Q: The target is the peptide methionine sulfoxide reductase MsrB: MSEPSTPHDATLRERLTPEQYQVTQHCGTEPPFTGAYWNHKEPGVYRCVCCQTPLFDSQTKFDSGTGWPSFFAAVSETVAVRQDSSHGMVRDEIICKQCQAHLGHVFPDGPKPSGLRYCVNSASLVFEPSAEQA

The starting binder is a nanobody: QVQLQESGGGLVQPGGSLRLSCAASGSSVEKLAMGWYRQDPGKGRELVALINILGLTHYAGSVKGRFTISRDNAKNTVYLEMSSLKPEDTAVYYCNALDLSNPYRAESFWGQGTQVTVSS

Predicted structure:
């Protein structure tokens, strides 16, 4: 049984883990405290796992206690917000603006300076350490 | 291991054009996220343009509409076509490749840099 396929979809299936594919392409959510980055503190850039566009800088990452990687700001040109009404709840979904991969949700309960908490699936991200940039 | 070889830099007058090339070896460019960064002395590298593994492009706001990144899979080469160049574009330009073999950690590889100087 074949799935519908485009050149983008075939490339994603080949390169992504099943979890990364499910989360980014089918709006999945990884279980809390299981992802690669919820407790990650290394300096660097978090990029879209699908298209490698920079999404979050480690300088905006904070410990939220939620079990998901959390950021108080995003790179504004690369992260978009849209309303998610699934399951009878209204939440602000965040997506990669470039390729529309699902990232997670943003909430108004974050720390200063923004008051926002970008709650992101680790499975939507790949980390590039900053130590390799002079 | 991925190796990158840049060419095409030089001196050009304002309003001029240059084409930078980045020849890759050790992996196919279609399996890599490739990009161009630039660096002023004493500062970090700034992303200029990115072509991702899906073929989608991203540009810094300061170069959008003037620069074009492209990929030639047959030549295993990524290009940056720069037009309407300004003195503010003067910098060392670096080619970057991201190896995504590890699904949780992108390993960066860099070329040696090529100087672009925009001066009258």
């Amino acid at each position: 049984m074949s799935e519908p396929s485009t050149p983008h979809d075939a490339t994603l299936r080949e390169r992504l883990t099943p979890e990364q594919y499910q989360v980014t392409q089918h709006c999945g959510t990884e279980p809390p405290f299981t992802g690669a980055y919820w407790n990650h503190k290394e300096p660097g850039v978090y990029r879209c796992v699908c298209c490698q566009t920079p999404l979050f800088d480690s300088q905006t990452k904070f410990d939220s206690g939620t079990g998901w990687p959390s950021f108080f700001a995003a790179v504004s040109e690369t992260v978009a917000v849209r309303q998610d009404s699934s399951h009878g709840m209204v939440r602000d979904e965040i997506i990669c603006k470039q390729c529309q991969a699902h990232l997670g949700h943003v909430f108004p309960d974050g720390p200063k300076p923004s008051g926002l908490r970008y709650c992101v699936n680790s499975a939507s991200l790949v980390f590039e350490p900053s130590a390799e940039q002079a | 291991q991925v190796q990158l070889q840049e060419s095409g830099g030089g001196l050009v007058q304002p309003g001029g054009s240059l084409r930078l090339s980045c020849a890759a070896s050790g992996s196919s460019v279609e399996k890599l996220a490739m990009g161009w960064y630039r660096q002023d002395p004493g500062k970090g590298r700034e992303l200029v343009a990115l072509i991702n593994i899906l073929g989608l492009t991203h540009y810094a706001g300061s170069v959008k509409g003037r620069f074009t990144i492209s990929r030639d899979n047959a030549k295993n080469t990524v290009y940056l076509e720069m037009s309407s160049l300004k003195p503010e574009d003067t910098a060392v330009y670096y080619c970057n490749a991201l190896d995504l073999s590890n699904p949780y950690r992108a390993e960066s590889f860099w070329g040696q840099g090529t100087q672009v100087t925009v001066s009258s």

Where does it sit?

A: It covers mostly loops and strands. Its CDR2 lies near target His8, Cys51 and Gln98, while CDR3 reaches target Glu42, Arg47 and the strand around Phe127. Numbering is sequential along each chain, with no antibody scheme. All structures and effects here come from computational prediction, not measurement.

Q: What does His58→Asn do?

A: Binder His58, in CDR2, only grazes target Thr78 and Gln98. Predicted binding is stronger, and the mutation is kept. Asn58 lightly touches target Thr53 and Gln98, which does little to explain the gain.

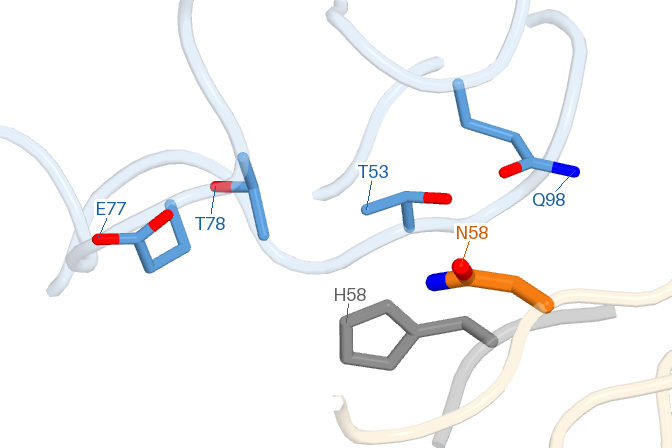
His58→Asn, with the old side chain gray, the new one orange, and target Thr53, Glu77, Thr78 and Gln98 blue. Dashes in these pictures mark polar contacts in a single prediction; the text follows the consensus of the predictions, so the two can differ.

Q: What about adding Leu98→Gln?

A: Binder Leu98, in CDR3, rests against target Arg47, Gln52 and Glu128. Predicted binding becomes much weaker, so leucine stays. No reliable pose emerges; perhaps glutamine gives up the packing and cannot place its amide usefully.

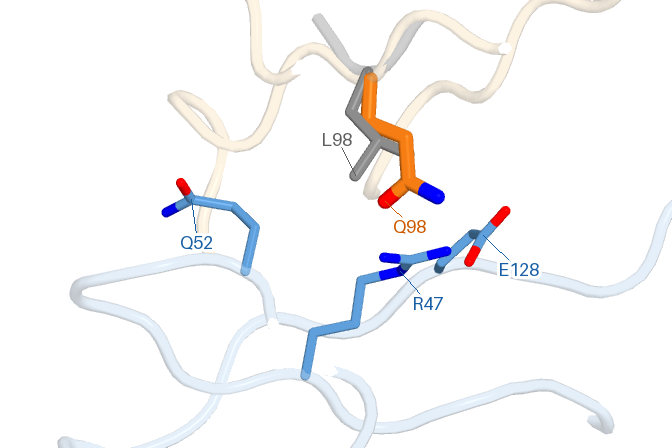
Leu98→Gln laid onto the earlier pose, beside target Arg47, Gln52 and Glu128.

Q: And Asn52→Ile?

A: Binder Asn52, in CDR2, lies against target Cys51 and hydrogen-bonds to its backbone. The design is predicted to bind far more weakly than the best design so far. Its placement is uncertain, but isoleucine's side chain cannot make that hydrogen bond, a plausible cause.

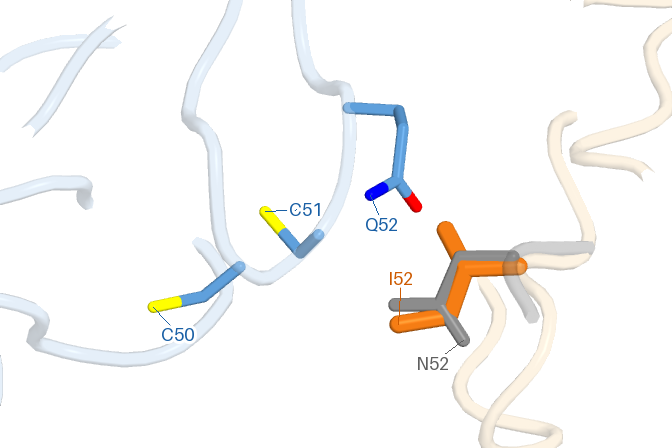
Asn52→Ile beside target Cys50, Cys51 and Gln52.

Q: How do Lys31→Trp, Leu50→Ser and Arg105→Phe fare together?

A: Binder Lys31 brushes target Arg15, and binder Leu50 skims target Cys51 through Thr53. Binder Arg105 forms a salt bridge with target Glu42 and leans on Pro129. Predicted binding is much weaker, with no dependable pose. Losing the charge pair may matter, though the three effects cannot be separated.

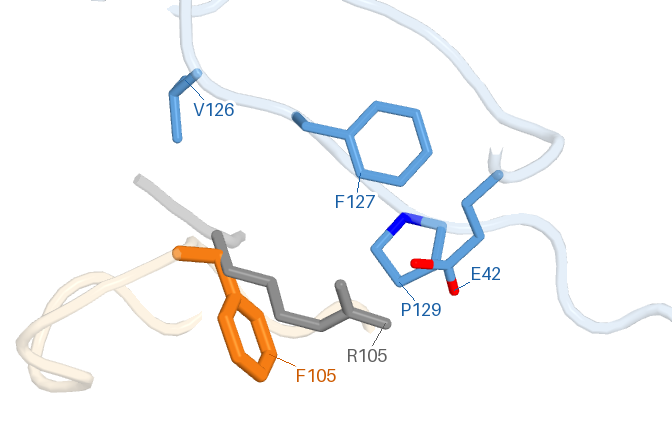
Arg105→Phe laid onto the earlier pose, near target Glu42 and Pro129.

Q: What happens with Leu54→Gln, Asn96→Asp and Ser108→Gly?

A: Binder Leu54 nestles against target His8, Thr11 and Leu12, its backbone bonding to His8. Binder Ser108 hydrogen-bonds to target Glu128, while binder Asn96 has no lasting contact. The set greatly weakens predicted binding and leaves the pose unresolved. Lost hydrophobic packing, a lost hydrogen bond or a floppier CDR3 could each contribute.

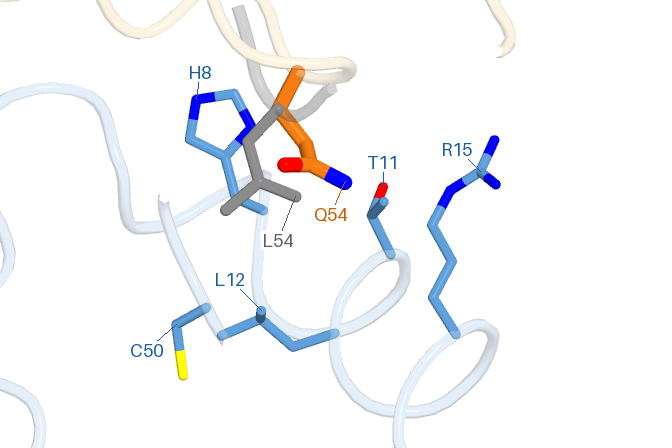
Leu54→Gln laid onto the earlier pose, near target His8, Thr11 and Leu12.

Q: And Asp99→Glu with Leu100→Arg?

A: In CDR3, Asp99 has no consistent partner on the target, and Leu100 sits against target Gln52. Predicted binding is far weaker, and the nanobody cannot be placed with confidence. A long, charged arginine may suit that packing spot poorly, but it is not tested alone.

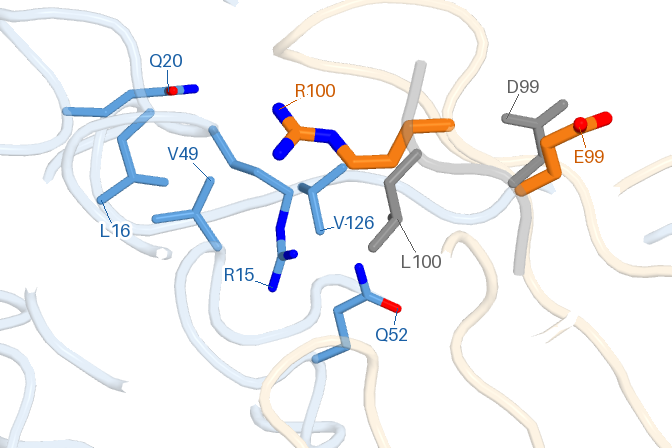
Leu100→Arg and Asp99→Glu near target Arg15, Gln20, Gln52 and Val126.

Q: What of Ala33→Ser, Asn52→Ser and Arg105→Lys?

A: Binder Ala33, in CDR1, touches target Gln52. Binder Asn52 bonds to the backbone of target Cys51, and binder Arg105 pairs with target Glu42. The result is much weaker predicted binding, without a trustworthy pose. Serine is still polar and lysine still positive, so reach and geometry may matter at 52 and 105, unless the new hydroxyl at 33 is responsible.

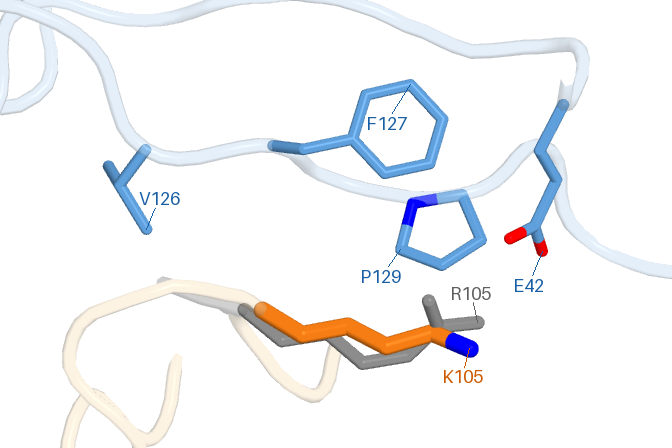
Arg105→Lys near target Glu42, Val126, Phe127 and Pro129.

Q: What do Asp99→Glu, Ala106→Leu and Glu107→Arg do?

A: Of these CDR3 residues, only Ala106 steadily engages the target, pairing backbone to backbone with Phe127 and touching Glu128. Predicted binding strengthens, and all three join Asn58 in the best design so far.

Leu106 keeps those contacts and adds target Val126, suggesting that the larger hydrophobic side chain covers more of the strand. Binder Glu99 and Arg107 find no regular partner. Elsewhere, binder Tyr104 gains a backbone bond to target Phe127, and binder Leu54 trades target Leu12 for Cys51. Binder Tyr37 loses its bond to target Arg47, and binder Leu100 leaves target Gln52. No single mutation can take the credit from this design.

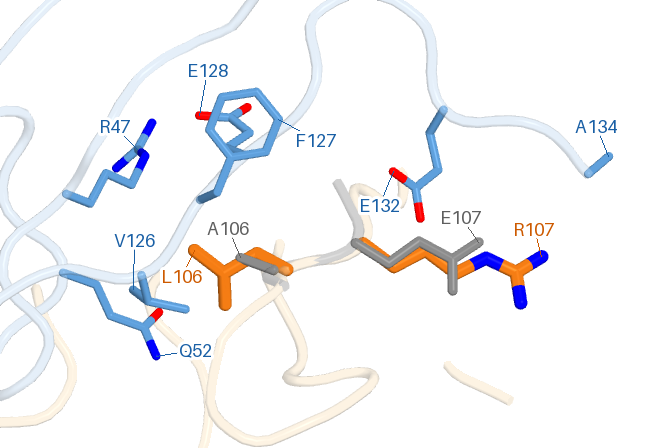
Ala106→Leu and Glu107→Arg near target Arg47, Val126, Phe127 and Glu128.

Q: How about Leu98→Ser with Arg107→Lys?

A: Binder Leu98 lies against target Arg47 and Glu128, while binder Arg107 has no stable contact. This pair gives stronger predicted binding and is carried forward.

Ser98 hydrogen-bonds to both of those charged target residues. Binder Leu106 now reaches target Arg47 and binder Trp110 meets target Ala131, though binder Ala33 eases off target Gln52. A short hydroxyl may fit where the longer glutamine does not. That is tentative, since position 107 also changes and the glutamine design has a different CDR3.

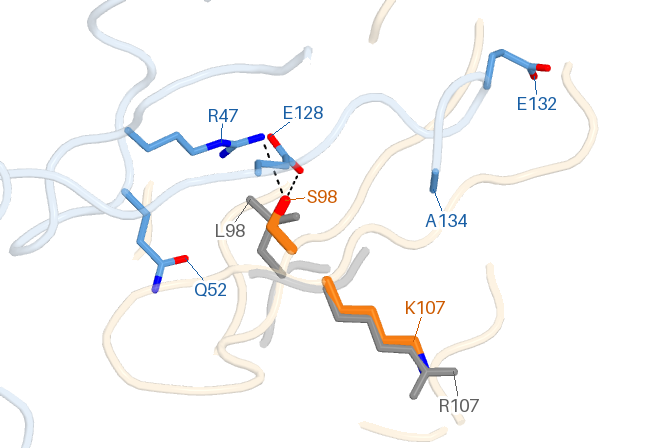
Leu98→Ser and Arg107→Lys near target Arg47, Gln52 and Glu128.

Q: And Leu50→Ala, Leu54→Gly and Leu56→Ser?

A: In CDR2, Leu50 covers target Pro54, Leu54 meets target His8 and Cys51, and Leu56 touches target Gln98. Predicted binding is much weaker, and no convincing pose appears. Shrinking all three probably strips too much hydrophobic surface from the loop.

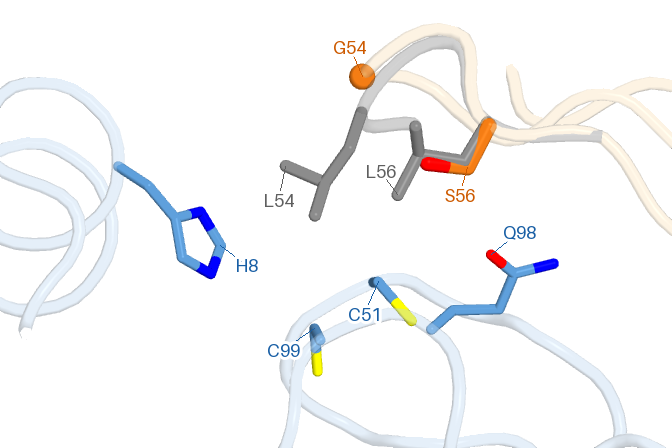
Leu54→Gly and Leu56→Ser laid onto the earlier pose, near target His8, Cys51, Gln98 and Cys99.

Q: What comes of Leu100→Tyr, Ser101→Lys and Leu106→Ala?

A: Binder Leu100 now rests on target Arg15, and binder Ser101 has no steady partner. Binder Leu106 spans target Arg47, Val126 and Glu128. Binding is predicted to be far weaker.

Tyr100 shifts to target Gln52 and Val126, Lys101 stays unengaged, and Ala106 loses target Arg47 and Val126. CDR2 also drops hydrogen bonds to target Cys51 and Thr53, so the damage may be spread over both loops.

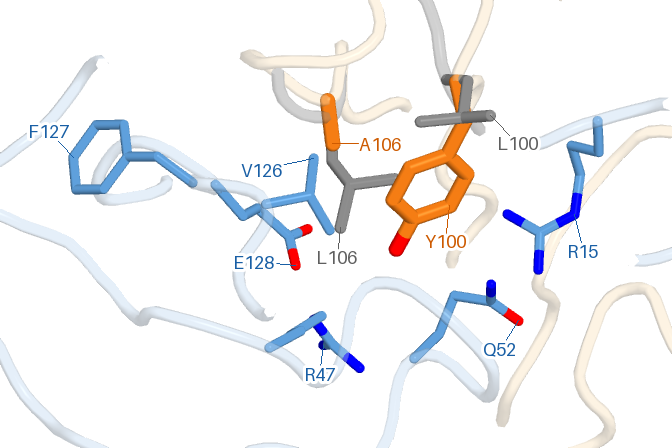
Leu106→Ala and Leu100→Tyr near target Arg15, Arg47, Gln52 and Val126.

Q: What about Leu56→Val, Pro103→Gly and Ser108→Val?

A: Binder Leu56 touches target Gln98. Binder Pro103 sits on target Thr17, with a backbone bond to Gln20, and binder Ser108 bonds to target Glu128. Predicted binding weakens sharply.

Val56 keeps its contact, but Gly103 retains only the backbone bond and Val108 hardly reaches target Glu128. Binder Ser98 also loses its bond to that glutamate, as binder Thr57 does to target Gln98. Depriving the carboxylate of its hydroxyl partners and removing proline's rigidity are both plausible costs.

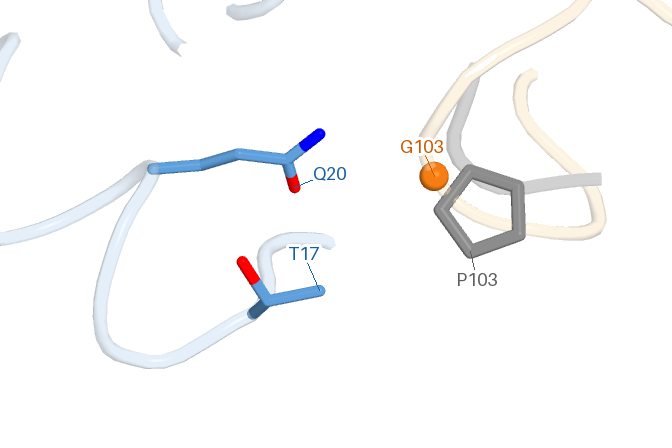
Pro103→Gly beside target Thr17 and Gln20.

Q: How does Ile53→Phe fare?

A: Binder Ile53 fits against target Cys51 and Gln52 and shares a backbone hydrogen bond with Cys51. This one mutation makes predicted binding much weaker. Phe53 contacts target Thr11, Arg15 and Gln52, and that backbone bond disappears. Neighboring residues gain bonds to target His8 and Cys51, but lose one to Thr53, along with packing against Cys51 and Gln98. The bulky ring seems to push CDR2 into a poorer arrangement.

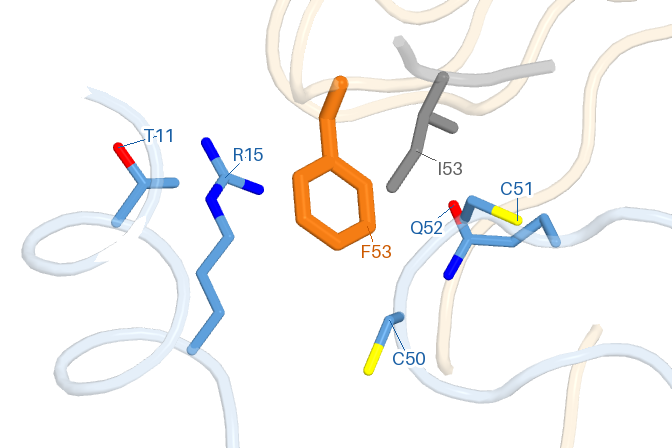
Ile53→Phe near target Thr11, Arg15, Cys51 and Gln52.

Q: And Leu50→Tyr with Tyr104→Gln?

A: Binder Leu50 lies on target Pro54. Binder Tyr104 touches target Ala36, while its backbone bonds to target Tyr37 and Phe127. Predicted binding comes out far weaker.

Yet Tyr50 adds hydrogen bonds to target Arg47 and Gln52, and Gln104 keeps the old contacts. Binder Thr57 loses its bond to target Gln98, but the contacts do not readily explain so large a drop.

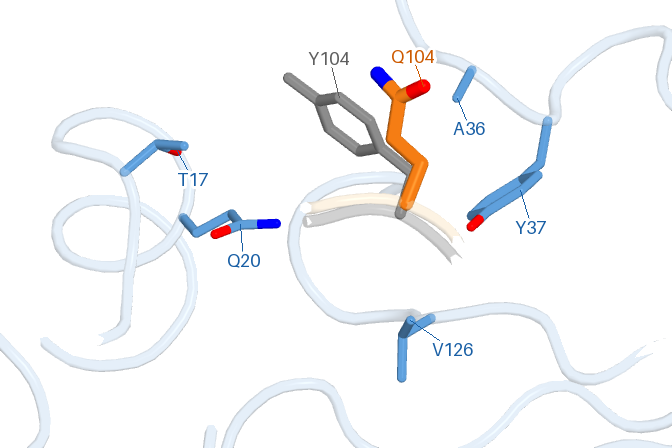
Tyr104→Gln near target Ala36, Tyr37 and Val126.

Q: What does Leu106→Ala do alone?

A: Binder Leu106 covers target Arg47, Val126 and Glu128, with its backbone bonded to Phe127. Going back to alanine gives much weaker predicted binding. Ala106 keeps the backbone bond and target Glu128 but loses the rest, and binder Pro103, Tyr104 and Trp110 lose packing too. This isolates the leucine's value in the best design so far, where its bulk probably helps seat the whole CDR3.

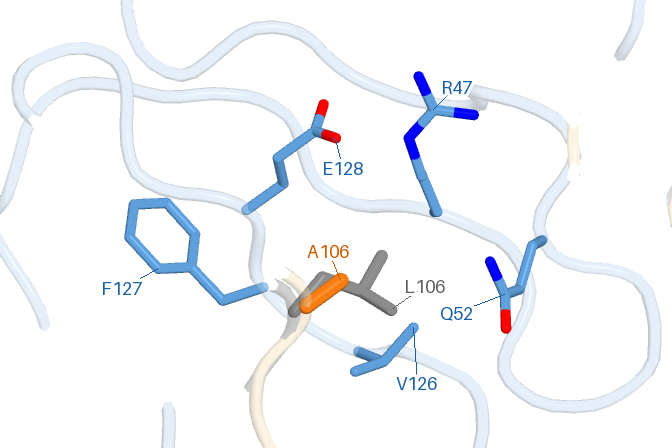
Leu106→Ala beside target Arg47, Val126, Phe127 and Glu128.

Q: What happens with Ala33→Asn and Leu50→Phe?

A: Binder Ala33 now just brushes target Arg47 and Gln52, and binder Leu50 rests on target Pro54. The pair is predicted to bind much more weakly. Both new side chains press on target Gln52, Asn33 with a hydrogen bond, while binder Asn52 and Ile53 lose their bonds to target Thr53 and Cys51. Crowding may be dislodging CDR2.

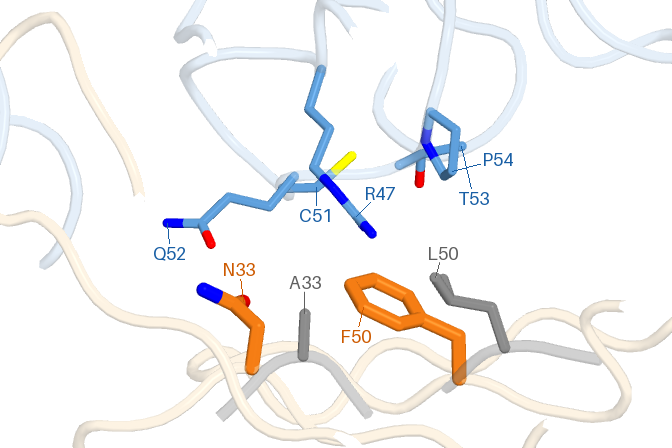
Leu50→Phe and Ala33→Asn near target Arg47, Cys51, Gln52, Thr53 and Pro54.

Q: And Tyr104→Gln by itself?

A: Binder Tyr104 lies against target Ala36, with backbone bonds to target Tyr37 and Phe127. Predicted binding is weaker, though by less than when Leu50→Tyr accompanies it. Gln104 preserves those contacts and also leans on target Tyr37, but binder Pro103 and Trp110 lose target Thr17 and Ala131. The aromatic ring may help hold the loop's shape.

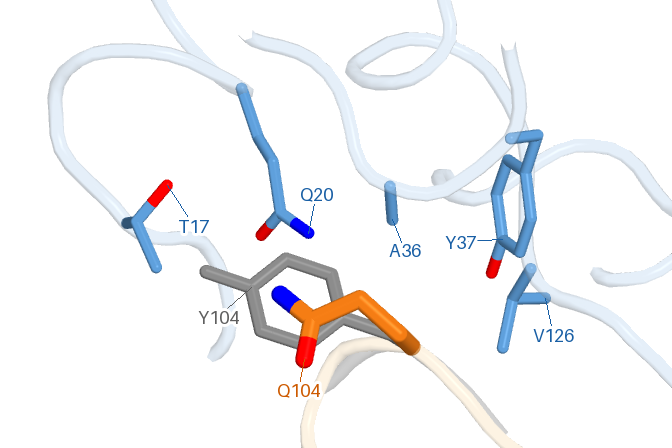
Tyr104→Gln near target Thr17, Gln20, Ala36 and Tyr37.

Q: Which design is best overall?

A: The one carrying His58→Asn, Leu98→Ser, Asp99→Glu, Ala106→Leu and Glu107→Lys, whose predicted binding is much stronger than the starting nanobody's, with a confidently modelled interface. Its sequence is: QVQLQESGGGLVQPGGSLRLSCAASGSSVEKLAMGWYRQDPGKGRELVALINILGLTNYAGSVKGRFTISRDNAKNTVYLEMSSLKPEDTAVYYCNASELSNPYRLKSFWGQGTQVTVSS

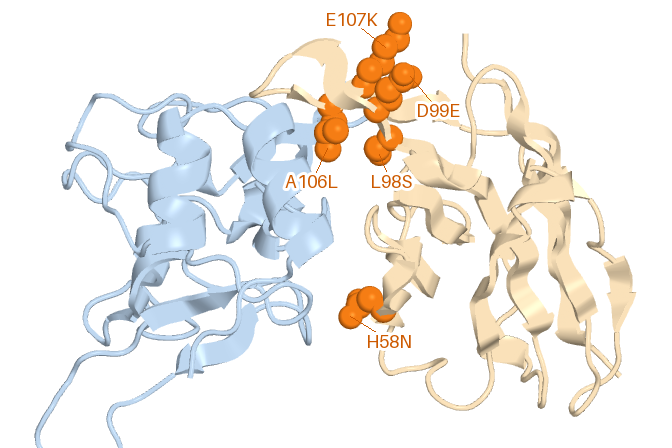
The final complex, with the target pale blue, the binder pale orange and side chains that differ from the start as orange spheres.

Q: So what does this target want from a binder?

A: In CDR3, the predictions favor backbone pairing with target Phe127, supported by a hydrophobic leucine at 106 and an aromatic tyrosine at 104. On evidence from combined mutations, they also favor small hydroxyl side chains at 98 and 108 for target Glu128, proline at 103, and arginine at 105 for target Glu42.

In CDR2, they favor a close fit around target Cys51 through Pro54, with a polar asparagine at 52 and an aliphatic isoleucine at 53. Asparagine is preferred to histidine at 58, and the leucines at 50, 54 and 56 appear useful as a group.

They disfavor glutamine at binder 98, a hydrophobic isoleucine at 52, aromatic bulk at 53 and probably 50, and trimming the leucine at 106. Extra contacts seem a poor trade when they disturb the backbone hydrogen bonds that position these loops.